# Mutations at the interface of a nanobody and a bacterial PTS EIIB domain

The surface that the nanobody covers is largely hydrophobic: a helical face bearing phenylalanine and methionine, and a neighbouring loop with two isoleucines, with acidic residues at the edges. It belongs to a bacterial PTS EIIB type-2 domain-containing protein. All structures and binding effects described here are computed, not measured.

Target sequence: MKILAVCGSGLGSSFMLEMNVQQILGELGVSGIEVEHSDLSSATPDSADLFIAAKDIAEGMGHLGEVIVIESIIDMDGLRAKLKEVLAQKGLL

Starting nanobody (VHH) sequence: DVQLQESGGGSVQAGGSLTLSCTASGLISRIVYFGWYRQAPGKERELIATILDDGTTLYKDSVQGRFIITRDNTGDNTKSTVTLQMNRLKPEDTAVYYCNTVDRVTRKQTWGQGTRVTVSS

Modelled complex:
Amino acid sequence: MKILAVCGSGLGSSFMLEMNVQQILGELGVSGIEVEHSDLSSATPDSADLFIAAKDIAEGMGHLGEVIVIESIIDMDGLRAKLKEVLAQKGLL
Amino acid sequence: DVQLQESGGGSVQAGGSLTLSCTASGLISRIVYFGWYRQAPGKERELIATILDDGTTLYKDSVQGRFIITRDNTGDNTKSTVTLQMNRLKPEDTAVYYCNTVDRVTRKQTWGQGTRVTVSS
């Protein structure tokens, strides 16, 4: 399974979102998930199985498939809750 | 490796201000962002502010408009200083404050030792 953290172009924000996802996966004890980062213009439906973005970026991601939407990349509580829910639904927890 | 050291903590009455500093040294050219976290008594550590390598700043809602993160980009490629200006402090801001960064290449997180802030009513 591959997760892609997506933010606006030219910013380190997608890297931070990737690191936040990695930290939460570590907290949850989940392994075997590849996490990468990208800007929105580089993301395609084939880029990952699951996408994560903040609300304003996610509005442009309707073509990519399954997207986890968070309020902000700094919102660790929101990200943790959404990841727990989706991973449990997929049987990865 | 990168080393981080926080300073500037102390005691202040509600409504007051403090400025925290975080000095990064070592292999700082690989740093992508800095984050400020805090851990209040009996609570988990929480991310409250971040500054990215392009200067973009983000804040948790609880501190938005009161806290200002800045980074000194002048001069020395062996050290970098990040500050957190904390204004209109409230008793609920009482915590140990940590700065944090990540090496872009190794993806290793580095944490400072923490600096205590106490806000009395």

Residues are numbered sequentially along each chain, not by an antibody scheme. Mutations are always in the binder, and each variant is made from, and compared with, the best design so far, called the current lead.

## CDR1 and the helical face

The first variant carries Y33H in CDR1, where the tyrosine rests against target F15 and M16. With this mutation, the complex is predicted to form less readily, and the starting design remains the current lead. Histidine meets the same two residues, but its smaller, more polar ring probably covers them less well.

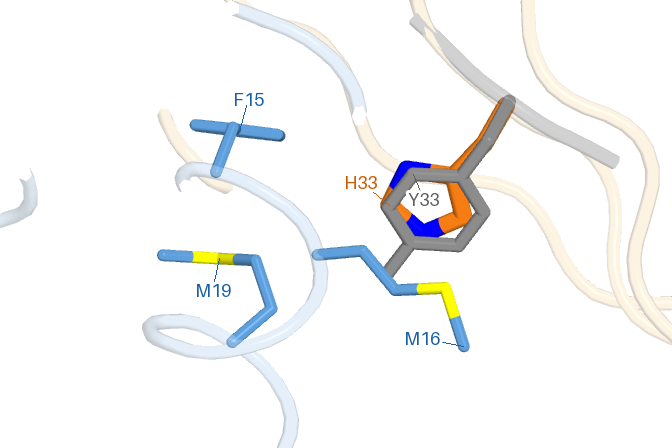
Y33H beside target F15, M16 and M19, with the old side chain in gray, the new one in orange and target residues in blue. In every panel, a dashed line is a polar contact in that particular model; the text follows the consensus of the predictions, so the two can differ.

Next door, V32L replaces a valine that contacts target G12 and F15. Here predicted binding gets better, and the variant becomes the current lead. Leucine keeps both contacts and also reaches target L11. Glycine has no side chain to get in the way, so the longer residue can plausibly lie across G12 and bury more hydrophobic surface.

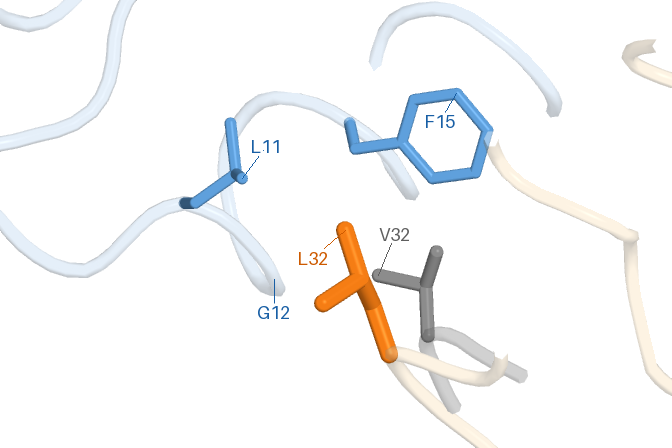
V32L with target L11, G12 and F15.

## CDR2 and the isoleucine loop

L52G in CDR2 is combined with D103G in CDR3. In the current lead, L52 lies against target S13, while D103 only grazes F15. The pair is predicted to weaken binding greatly and is dropped. No reliable bound arrangement emerges, so new contacts cannot be described. Two glycines could remove packing and loosen both loops, but their shares of the loss cannot be separated.

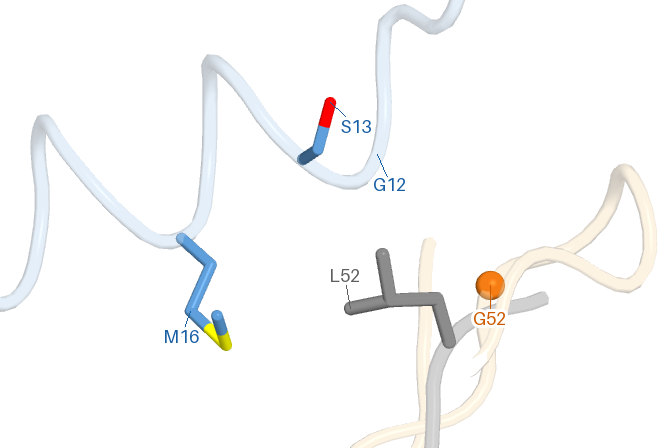
L52G with target G12, S13 and M16.

L58V shortens a CDR2 residue that sits on I73 and I74 of the target loop. It makes for a worse binder in the prediction and is not kept. Valine still touches both isoleucines, but with one carbon fewer and a branch next to the backbone, it probably fits them less closely.

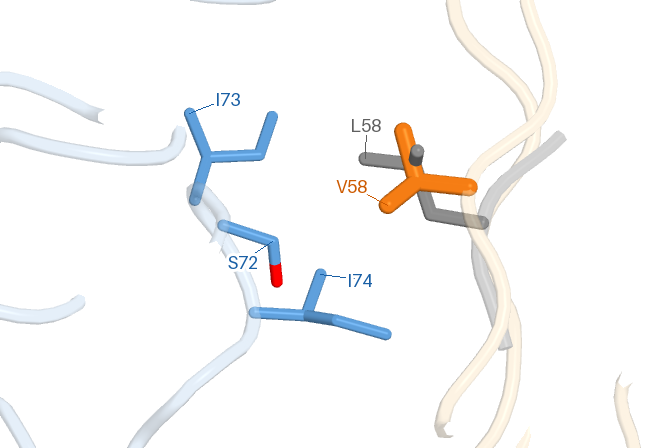
L58V with target S72, I73 and I74.

Y59N in CDR2 comes together with Q109S in CDR3. Both original residues are peripheral, with Y59 brushing target I74 and Q109 brushing target Q23. The double change is predicted to help binding, and both mutations enter the current lead. N59 remains at the fringe of I74, and S109 has no persistent contact with the target. The contacts do not explain the gain, and neither mutation can be credited alone.

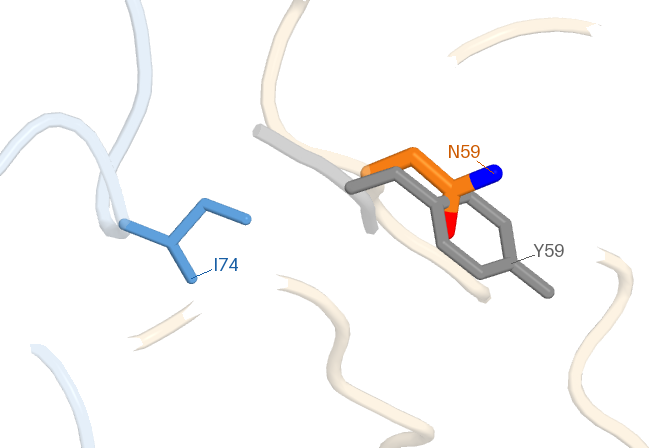
Y59N with target I74.

L52F puts an aromatic ring in place of the CDR2 leucine that meets target S13. The complex is expected to form less readily, so leucine stays. Phenylalanine touches more of the target, namely G12, S13, M16 and I73, yet binder L47 loses target M76 and binder T50 loses target I74. The ring may prop the surfaces apart, gaining local contacts at the expense of packing elsewhere.

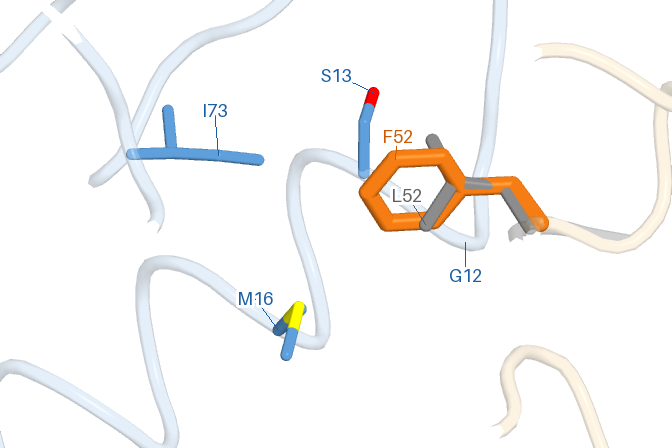
L52F with target G12, S13, M16 and I73.

## Around target F15 and the CDR2 margin

R104V changes a CDR3 arginine that leans on target F15. Predicted binding stays about where it was, and the current lead is retained. Valine also contacts F15, which suggests that arginine contributes mainly nonpolar surface here and that its charge matters little.

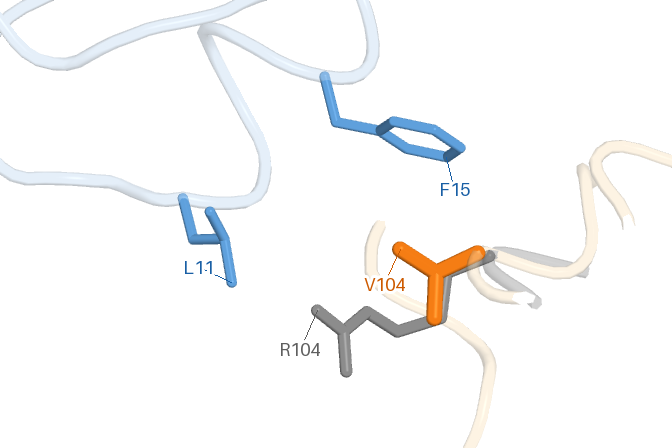
R104V with target L11 and F15.

Y33W enlarges the CDR1 ring that lies on target F15 and M16. Its computed effect is to weaken binding sharply, and it is discarded. Tryptophan contacts F15, M16 and M19, and binder R107 picks up F15, but framework L47 loses both target M16 and M76. The bulkier ring probably shifts how the nanobody sits. Since histidine also scores below tyrosine, this site appears to call for a ring of tyrosine's size and character.

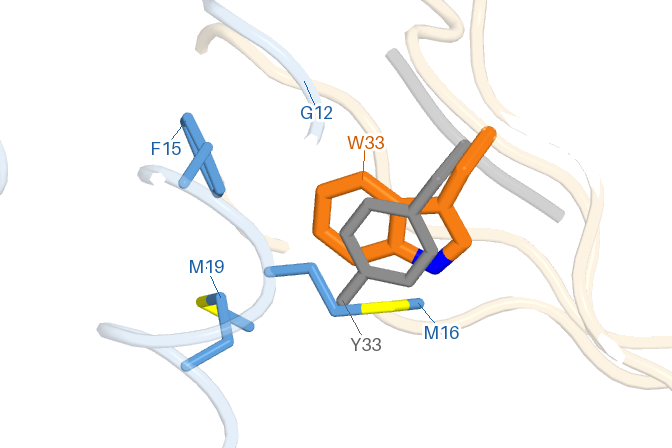
Y33W with target G12, F15, M16 and M19.

N59E adds a negative charge to a CDR2 position that only skims target I74. The result is an essentially unchanged binder in the prediction, and asparagine is kept. Glutamate is just as marginal to I74, so it probably has little to gain or disturb.

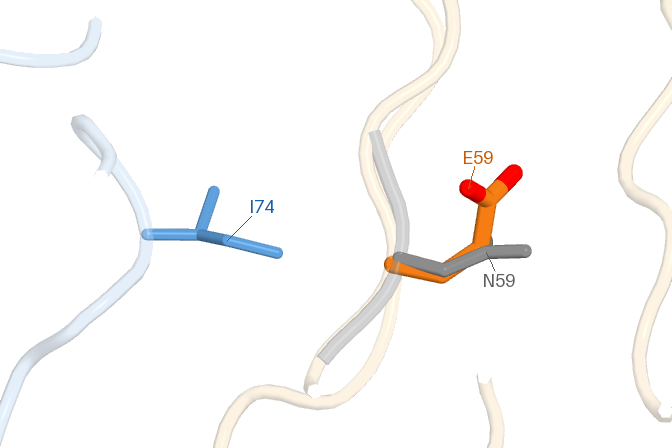
N59E with target I74.

L32A is paired with N59Y. The CDR1 leucine spans target L11, G12 and F15, whereas the CDR2 asparagine hardly meets I74. This change is predicted to hurt binding severely and is not adopted. Alanine retains only F15, Y59 stays peripheral, and binder R107 gains contacts with F15 and M19. Uncovering L11 and G12 is the likeliest cause, consistent with the earlier preference for leucine over valine, although this variant does not isolate it.

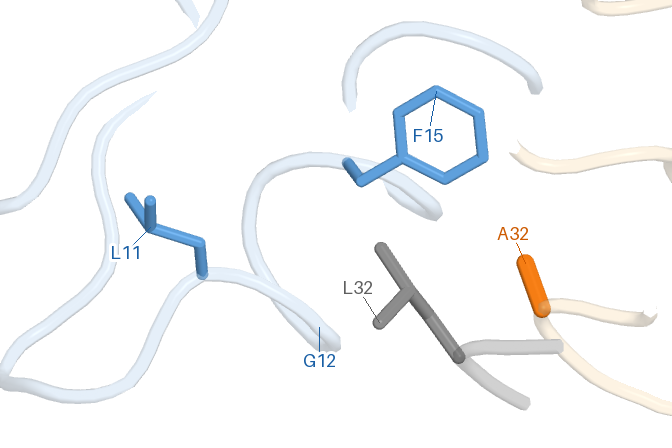
L32A with target L11, G12 and F15.

R104Y returns to the CDR3 arginine resting on target F15. With tyrosine there, the complex is predicted to form more readily, and this variant becomes the current lead. Y104 lies against target L11, F15 and H37 and hydrogen-bonds to H37, while binder R107 gains packing on F15 and M19. Valine, which reaches only F15, brings no such gain, so the benefit probably comes from a broad ring that extends across the patch and offers a hydroxyl at its far edge.

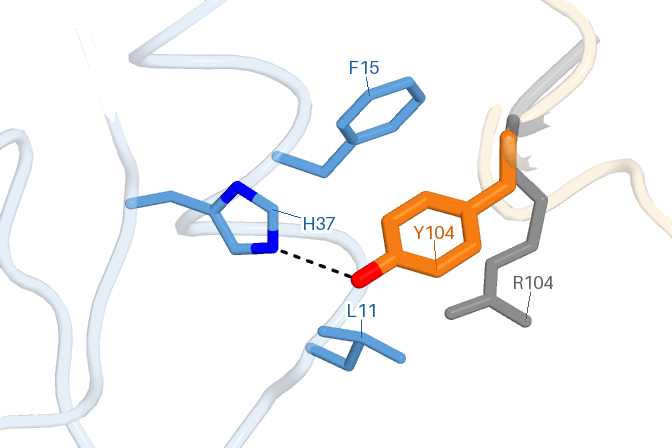
R104Y with target L11, F15 and H37.

## CDR3 and the edges of the interface

V102A and S109Q are introduced together in CDR3. V102 contacts target F15 and M19, while S109 makes no lasting contact. Predicted binding remains about the same, and neither mutation is carried forward. Alanine keeps both of valine's partners, and Q109 lies against target M19 and Q23 with a hydrogen bond to Q23. Elsewhere, binder Y37 also hydrogen-bonds to Q23, binder L52 gains target I73, and binder T50 loses I74. Gains and losses may cancel, or the new hydrogen bonds may be worth little because they replace bonds to water.

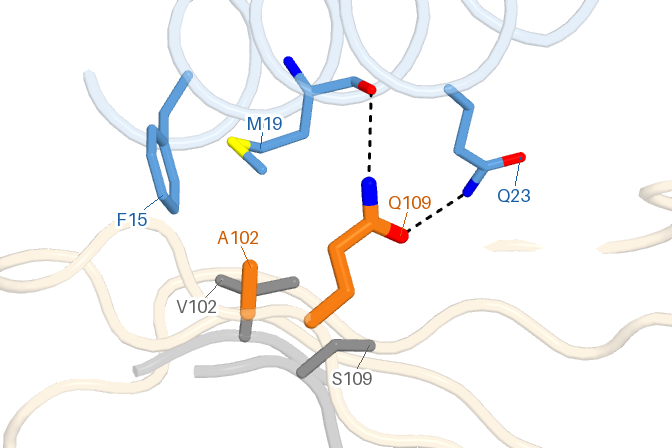
V102A and S109Q with target F15, M19 and Q23.

L32V and L58Y alter two leucines, the first on target L11, G12 and F15 and the second on target I73 and I74. Together they are predicted to weaken binding, and both leucines stay. V32 no longer reaches L11, Y58 still meets both isoleucines, and binder L52 gains G12. Valine at 32 has already fared worse than leucine in a direct comparison, so it may account for the loss, leaving the effect of L58Y uncertain.

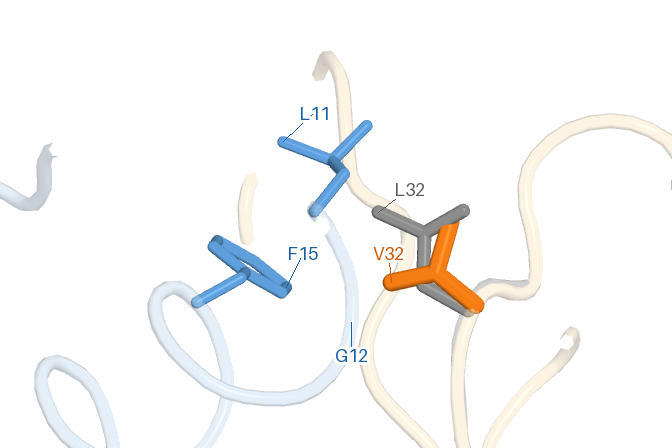
L32V with target L11, G12 and F15.

S109Q is next made alone, replacing the CDR3 serine that has no stable partner on the target. It yields a binder of about the same predicted strength, and serine is retained. Glutamine only grazes target Q23, and binder R107 loses M19. The hydrogen bond seen alongside V102A is absent, so it seems to depend on its surroundings.

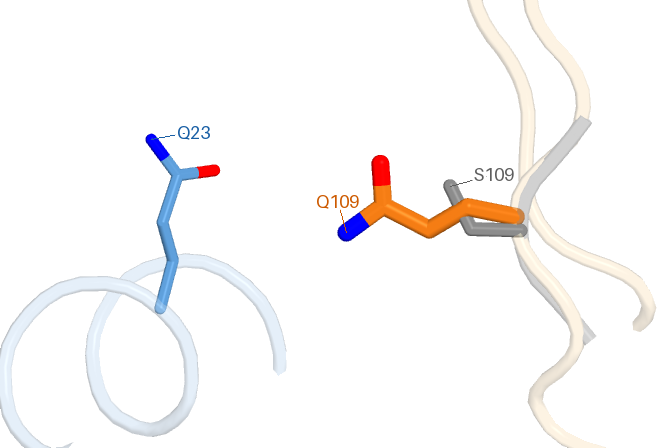
S109Q with target Q23.

R107K replaces a CDR3 arginine that lies along target F15 and M19 and forms a salt bridge with target E18. The change is roughly neutral for predicted binding, and the current lead stands. Lysine preserves all three interactions, presumably because it also has a long nonpolar stem ending in a positive charge.

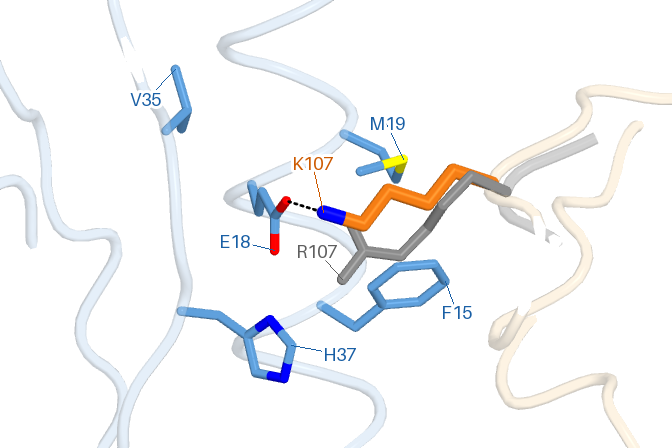
R107K with target F15, E18, M19, V35 and H37.

N59Y restores the original CDR2 tyrosine in place of the asparagine at the fringe of target I74. The complex is expected to form about as readily, and asparagine remains. Tyrosine makes equally little contact with I74. This points to L32A as the main cause of the large loss when the two were combined, though the background now includes Y104. It also leaves the gain from Y59N with Q109S unexplained, since reversing either alone has little effect.

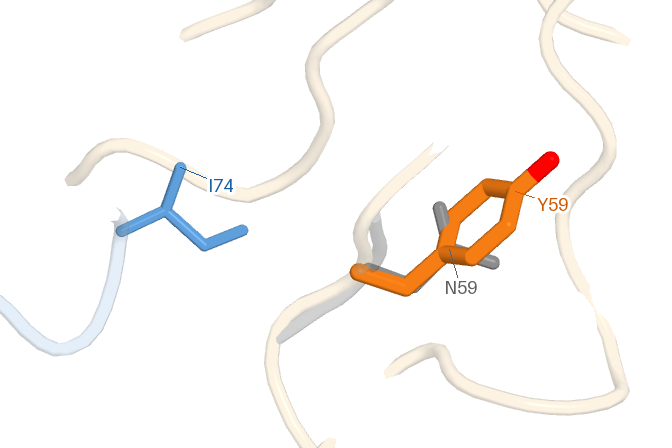
N59Y with target I74.

## The whole interface

The best design overall carries V32L, Y59N, R104Y and Q109S. It is predicted to bind far better than the starting nanobody, and its interface is modelled with confidence.

Final sequence: DVQLQESGGGSVQAGGSLTLSCTASGLISRILYFGWYRQAPGKERELIATILDDGTTLNKDSVQGRFIITRDNTGDNTKSTVTLQMNRLKPEDTAVYYCNTVDYVTRKSTWGQGTRVTVSS

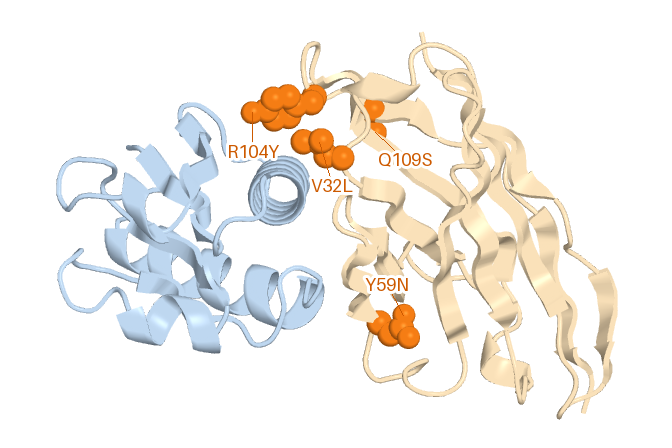
The final complex, with the target in pale blue, the binder in pale orange and the side chains that differ from the start as orange spheres.

The predictions favor a binder that surrounds target F15 with well-fitted hydrophobic and aromatic side chains. Leucine at binder position 32 extends the cover to L11 and G12, tyrosine at 33 lies over F15, M16 and M19, and tyrosine at 104 joins ring packing to a hydrogen bond with target H37. V102 and R107 complete this patch, and either arginine or lysine at 107 can pair with target E18.

Toward the target loop, the predictions favor leucine at 58 against I73 and I74, and leucine at 52 against S13. Binder L47 and T50 pack on target M16 and I74, with L47 also reaching M76, and binder K60 pairs with target D77, although these three positions are not varied. Positions 59 and 109 tolerate the single substitutions tried.

The changes to avoid, by these predictions, are shorter side chains at 32 or 58, histidine or tryptophan at 33, phenylalanine at 52, and paired glycines at 52 and 103. On this surface, extra bulk appears useful where it reaches additional target residues while leaving the existing packing in place.